Target, a bacterial DUF1993 domain-containing protein: MLYDLTAVQFSKMLKNLSLILEKGEVFANLKKVDMVVLLNSRLAPDQFNLIRQIQIACDTAKIGVARLTGNLETVPKHDDTETTLPELQARITSVIEYLAQFTEADFAAAATIHVSQPRWEGKYLTGYEFAIEHAIPNLYFHITTAYAILRHNGVDIGKKDYLGPMPYKS

Starting binder, a nanobody of 118 residues: QVQLQESGGGLVQAGGSLRLSCTTSGFTDDILALSWFRQAPGEEREFVGRIFVETGTTRYADSVKGRFTISRDNAKNTFYLQMNSLKTEDTAVYYCAAKATPTYEEYWGQGTQVTVSS

Modelled complex:
Amino acid sequence: MLYDLTAVQFSKMLKNLSLILEKGEVFANLKKVDMVVLLNSRLAPDQFNLIRQIQIACDTAKIGVARLTGNLETVPKHDDTETTLPELQARITSVIEYLAQFTEADFAAAATIHVSQPRWEGKYLTGYEFAIEHAIPNLYFHITTAYAILRHNGVDIGKKDYLGPMPYKS
Amino acid sequence: QVQLQESGGGLVQAGGSLRLSCTTSGFTDDILALSWFRQAPGEEREFVGRIFVETGTTRYADSVKGRFTISRDNAKNTFYLQMNSLKTEDTAVYYCAAKATPTYEEYWGQGTQVTVSS
Repeated sequence: MLYDLTAVQFSKMLKNLSLILEKGEVFANLKKVDMVVLLNSRLAPDQFNLIRQIQIACDTAKIGVARLTGNLETVPKHDDTETTLPELQARITSVIEYLAQFTEADFAAAATIHVSQPRWEGKYLTGYEFAIEHAIPNLYFHITTAYAILRHNGVDIGKKDYLGPMPYKS
Repeated sequence: QVQLQESGGGLVQAGGSLRLSCTTSGFTDDILALSWFRQAPGEEREFVGRIFVETGTTRYADSVKGRFTISRDNAKNTFYLQMNSLKTEDTAVYYCAAKATPTYEEYWGQGTQVTVSS
């Protein structure tokens, strides 16, 4: 259950983000605008720019799954030093590869595990509550914001790019 | 139709070597990862090793690290498991698997028997 909702779905959404960023680069090239200009764009002066939205989306997916599976000590480190699209794409790829190593069995205790962060001052959530109240909506918030920054700047993307391929059945 | 087909299994003496092949076909999506798993009689299927297509990054189970190596031949749509210093506990049916991107669909081969005799 949580395996499909997190490790699998987060990996898919991060790949969708990667493809959206490629379209952003194509757009920047066509407009003869340095991609760094788009990467530093933001929707409002008090909101994080595109670079930071991507970094937080990656961390939310990576750390979210590590917490749900009790694997925080083995999570890959990222120093938030990216300034270019290739660096950001490498970070996305690193997280997708990290998520791909998990199996459904790794989530056996995930719903009941206790999840805490330093800023929660000793409070905790169950893994189920952490997933539905924090990790899932937070990932989608940052990916949607990254989408919105690019869309607002005129990149030719839509809902289909955000959702990606659907696993239709017959 | 996506298909994975293993080959190269057989009987080998302990301390020997064997190379398994997995040929892939029918993929319309990109492949994220190519993996080997194994299953001994009465046991659960266990992870052996994985290669990530984009980066070439590999990972191995501790039980085979240093003895087994995964490689790819993109021109032949084939990836390999080179098994060296084989032990009797390596006896199992070996499966290749592929994980697609962005769909995250998993595809499995039929398996090939490896038997290591003492």

The site is mostly helical. It takes in target residues from Y3 to L19 and from T93 to Q101, along with loop residues F102 and P165. At the start, the binder's CDR1 loop rests L32 on target I96 and A100, CDR2 lies along target T93, E97, A100 and Q101, and CDR3 reaches target V8, S11, A100 and P165.

Numbering is sequential along each chain and follows no antibody scheme. All structures and binding effects here come from computation, not experiment. Each trial mutates the working design, meaning the best so far, and is compared with it.

Trial 1. Would the T101D variant bind the target more weakly than the starting design, or more strongly?

Result: More weakly, the prediction says. Binder T101, in CDR3, has no steady target contact, yet with aspartate there the complex cannot be modelled confidently. The added charge may be unwelcome, but no lost contact explains the drop.

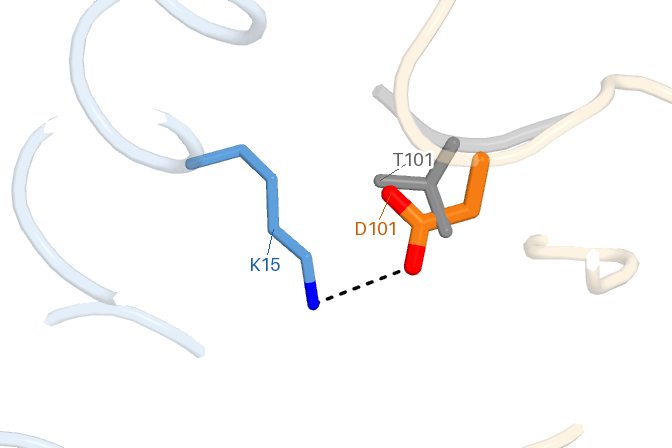
Binder mutation T101D near target K15, with the old side chain in gray, the new one in orange and the target in blue. Throughout, dashed lines are the polar contacts of just the one model drawn; the text goes by what most predictions agree on, which may be fewer bonds.

Trial 2. Would the Y104F variant be preferred over the working design for engaging the target?

Result: Yes, it is predicted to bind far better. In CDR3, Y104 lies against target V8, S11 and A100 and hydrogen-bonds to the A100 backbone. Phenylalanine gives up that bond, keeps the packing and also reaches target L99. Binder K99 gains a hydrogen bond to the backbone of target F102. This largely nonpolar pocket probably suits a ring with no hydroxyl to bury. Y104F is carried forward.

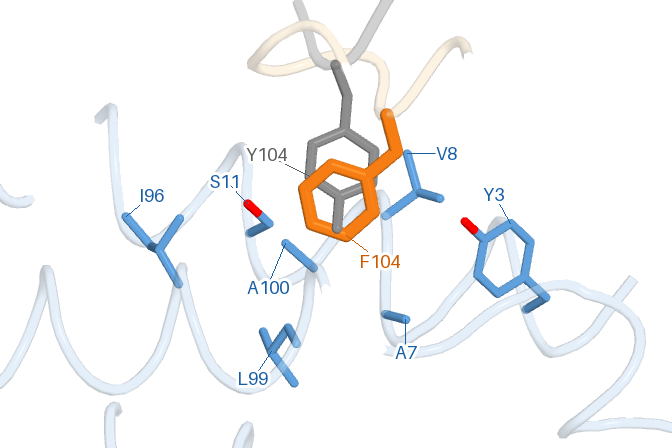
Y104F among target V8, S11, L99 and A100.

Trial 3. Which word fits the L32D variant's binding: stronger or weaker?

Result: Weaker, and by a wide predicted margin. L32 in CDR1 covers the nonpolar target residues I96 and A100, and the aspartate variant finds no reliable placement. A carboxylate here would presumably have to shed water with no partner to compensate.

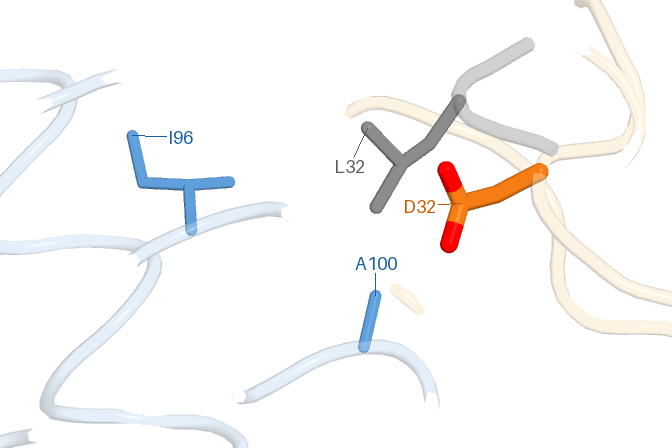
L32D beside target I96 and A100.

Trial 4. Is binding better after P102N and F104T together, or not?

Result: Not better. It is computed to be far worse. In the working design's CDR3, P102 leans on target K12, while F104 fills the pocket of target V8, S11, L99 and A100. With small polar residues at both positions, no dependable complex emerges. Losing the aromatic ring is a plausible cause, though this trial cannot separate the two mutations.

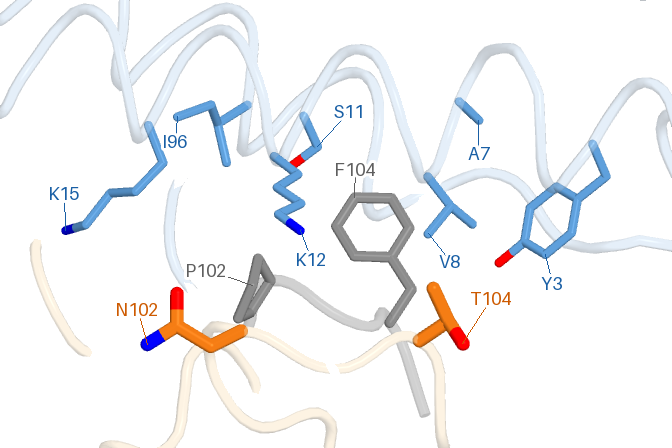
P102N and F104T laid onto the earlier design's pose, near target V8, S11, K12 and K15.

Trial 5. Would K99R hurt the binder's grip on the target?

Result: Yes, it is expected to weaken binding greatly. K99 in CDR3 hydrogen-bonds to the backbones of target A100 and F102 and rests against A100. Arginine bonds to target Y3 instead, and the binder shifts. Binder L32 leaves target A100, binder P102 leaves target K12, and binder F104 leaves target V8. New packing, by binder F52 on target A100 and binder P102 and T103 on target P165, does not make up the loss. The charge is the same, so arginine's bulkier end group is the likely problem.

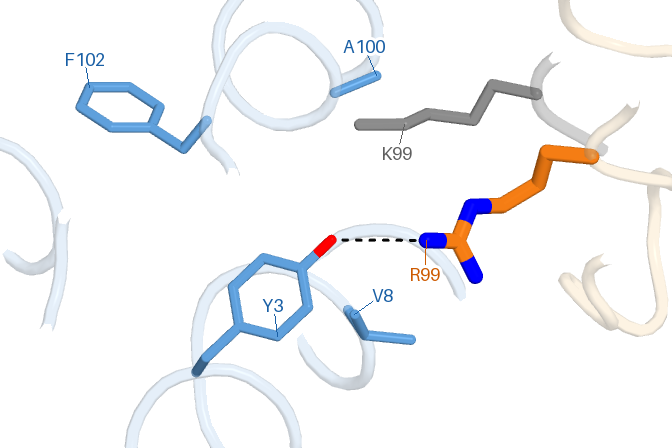
K99R with target Y3, V8, A100 and F102.

Trial 6. With R50S, is binding to the target tightened or loosened?

Result: Loosened, by the look of the model. R50 in CDR2 only grazes target Q101, and serine makes no lasting contact. So small a difference in contacts does not explain the outcome.

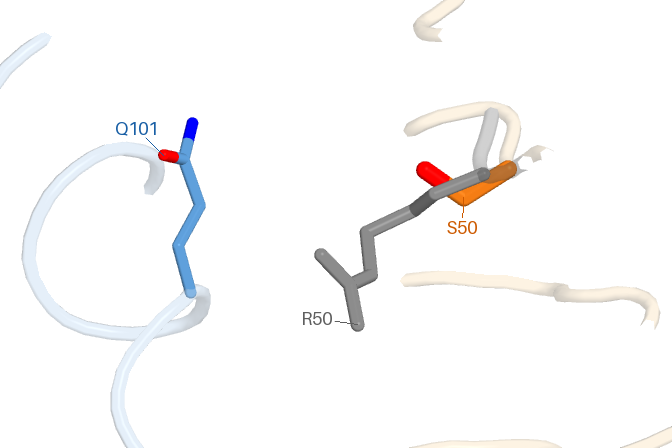
R50S near target Q101.

Trial 7. Would a variant with R50N and T55S bind more weakly than the working design, or more strongly?

Result: More strongly, according to the prediction. Both mutations lie in CDR2. N50 loses arginine's glancing touch on target Q101. T55 packs against target E97 and hydrogen-bonds to it, whereas S55 bonds to E97 through both side chain and backbone. Binder E54 now settles against target T93, while binder K99 loses its bond to target F102. Removing threonine's methyl group may let the loop sit closer, but neither mutation is tested alone. Both are carried forward.

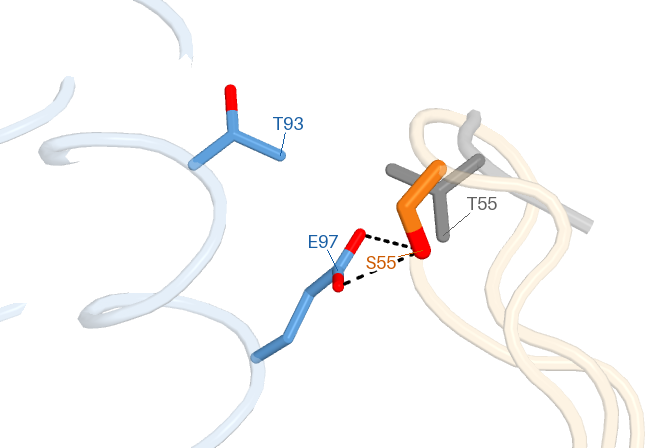
T55S beside target T93 and E97.

Trial 8. Would the T57N variant be preferred over the working design?

Result: No; neither is predicted to bind better. Threonine and asparagine alike only brush target E97 from this CDR2 position, which suggests it sits at the edge of the interface. The working design keeps T57.

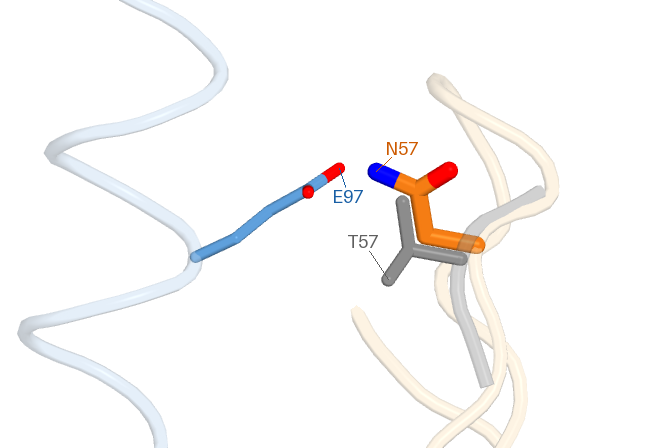
T57N near target E97.

Trial 9. Pick the word for the F104V variant's binding: stronger or weaker?

Result: Much weaker, as modelled. Binder F104 spans target V8, S11, L99 and A100, but valine reaches only V8. Binder P102 picks up target K15 and P165 without rescuing the design. Being nonpolar is apparently not enough: the pocket seems to need the ring's length and breadth.

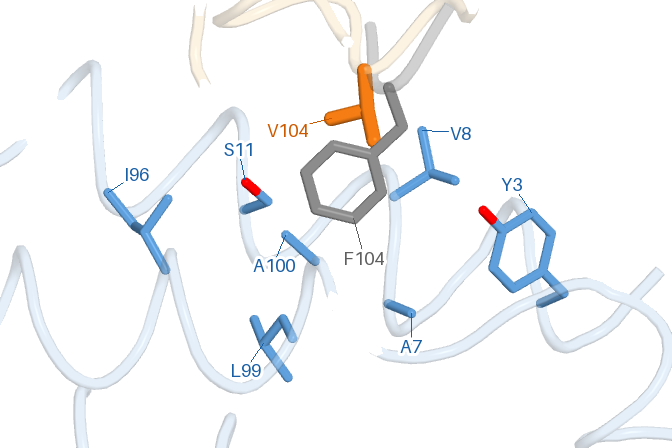
F104V among target V8, S11, L99 and A100.

Trial 10. Is binding better after P102Y, or not?

Result: Better, yes, in the prediction. Binder P102 sits against target K12, whereas tyrosine extends to target K15 and P165. Its binder neighbour T101 also comes to rest on K15. The broad ring probably offers a good surface for both the proline and the hydrocarbon stem of the lysine. P102Y joins the working design.

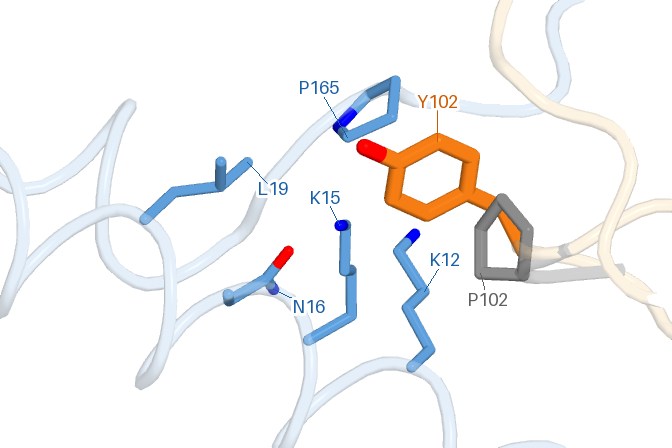
P102Y with target K12, K15 and P165.

Trial 11. Would L32D hurt the grip of the present working design?

Result: Yes, predicted binding falls sharply. Binder L32 still covers target I96 and A100, and aspartate again leaves the binder without a convincing position. The gains in CDR2 and CDR3 do not appear to make a charge tolerable on this nonpolar patch.

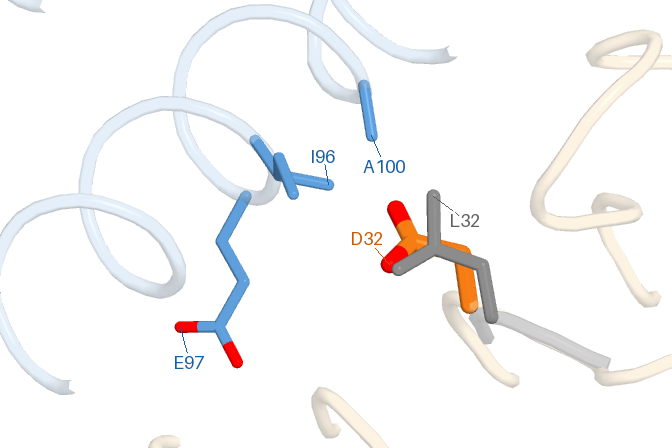
L32D near target I96, E97 and A100.

Trial 12. With E54N and Y102V, is binding tightened or loosened?

Result: Greatly loosened, going by the model. In CDR2, E54 packs against target T93, which the shorter asparagine hardly reaches. In CDR3, valine meets target K12 in place of tyrosine's K15 and P165. Either loss of reach could matter, and their shares are unknown.

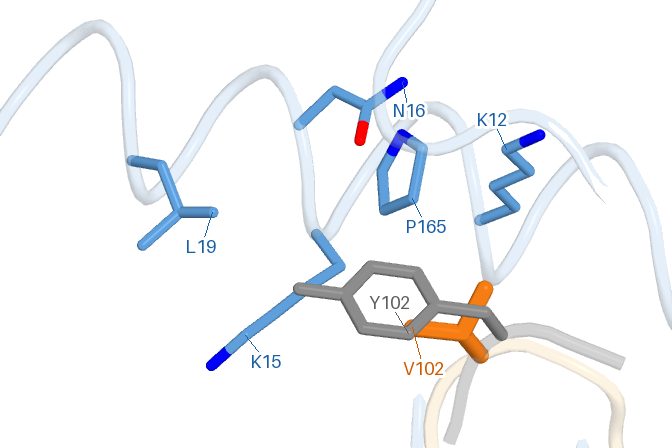
Y102V with target K12, K15 and P165.

Trial 13. Would a variant with Y102K and T103V bind more weakly than the working design, or more strongly?

Result: Far more weakly, the computation suggests. Binder K102 loses tyrosine's packing on target K15 and only skims target P165. Binder T101 also parts from K15, although binder E54 gains a hydrogen bond to target T93. Binder position 103 makes scant contact with target V8 either way. Lost packing and repulsion from the target's lysines are plausible causes, but a cost from T103V cannot be excluded.

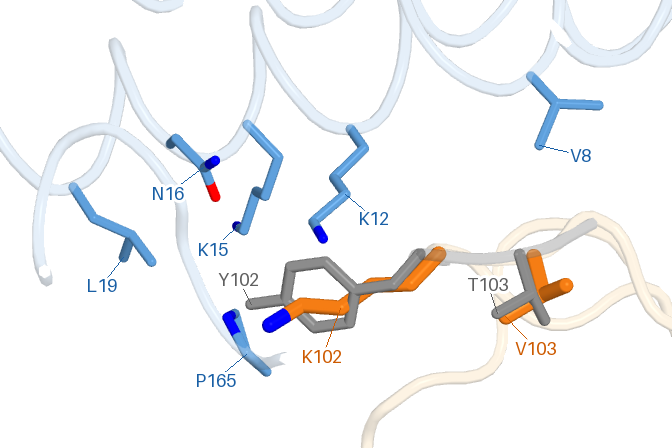
Y102K and T103V near target V8, K12, K15 and P165.

Trial 14. Would a variant with S55G and T103L be preferred for engaging the target?

Result: No, the working design is predicted to bind far better. Binder S55 hydrogen-bonds to target E97, and binder T103 just grazes target V8. The variant gives no trustworthy structure to compare. Glycine removes a hydroxyl and may loosen CDR2, while leucine may crowd CDR3, and either could be responsible.

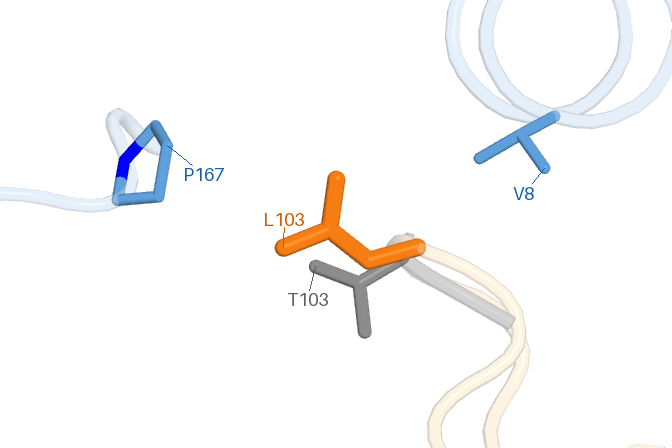
T103L near target V8 and P167.

Trial 15. Which word fits binding after F52R and Y102H: stronger or weaker?

Result: Weaker, with a large predicted loss. F52 in CDR2 lies against target E97, and binder Y102 against target K15 and P165. Arginine might in principle pair with E97, and histidine keeps a ring, yet the variant cannot be placed with confidence. One or both positions may need a broader, less polar surface.

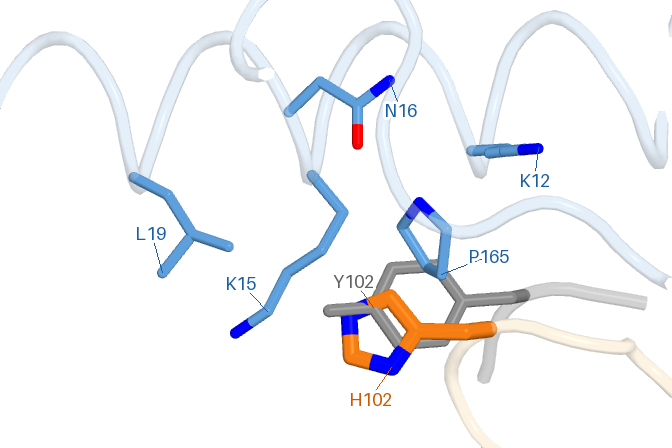
Y102H laid onto the earlier design's pose, near target K12, K15 and P165.

The best design of the series carries R50N, T55S, P102Y and Y104F. Its interface is modelled with confidence, and it is predicted to bind far better than the start.

Final sequence: QVQLQESGGGLVQAGGSLRLSCTTSGFTDDILALSWFRQAPGEEREFVGNIFVESGTTRYADSVKGRFTISRDNAKNTFYLQMNSLKTEDTAVYYCAAKATYTFEEYWGQGTQVTVSS

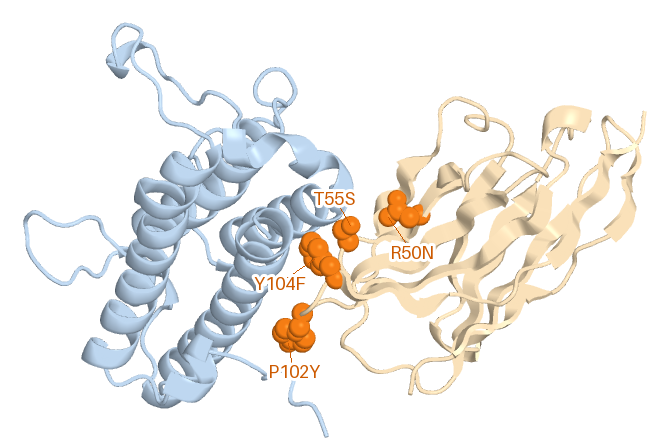
The whole final complex, with the target in pale blue, the binder in pale orange and the side chains that differ from the start as orange spheres.

For this target, the predictions favor aromatic packing from CDR3. Binder position 104 does best with phenylalanine in the pocket of target V8, S11, L99 and A100, well ahead of tyrosine or valine. At binder position 102 they favor tyrosine across target K15 and P165, with binder T101 alongside. At binder position 99 they favor lysine, bonded to the target A100 backbone.

In CDR1, the predictions favor nonpolar L32 over target I96 and A100. The preferred CDR2 sets F52 and a small hydrogen-bonding S55 against target E97, with binder E54 on target T93 and binder R59 on target Q101. Support for these CDR2 choices is less direct, since positions 52, 54 and 55 change only in pairs of mutations and R59 is never varied.

The predictions argue against aspartate at binder positions 32 and 101, arginine at 99, serine at 50 and small side chains at 104. Every paired mutation that replaces Y102 also fares much worse, so they favor keeping that ring.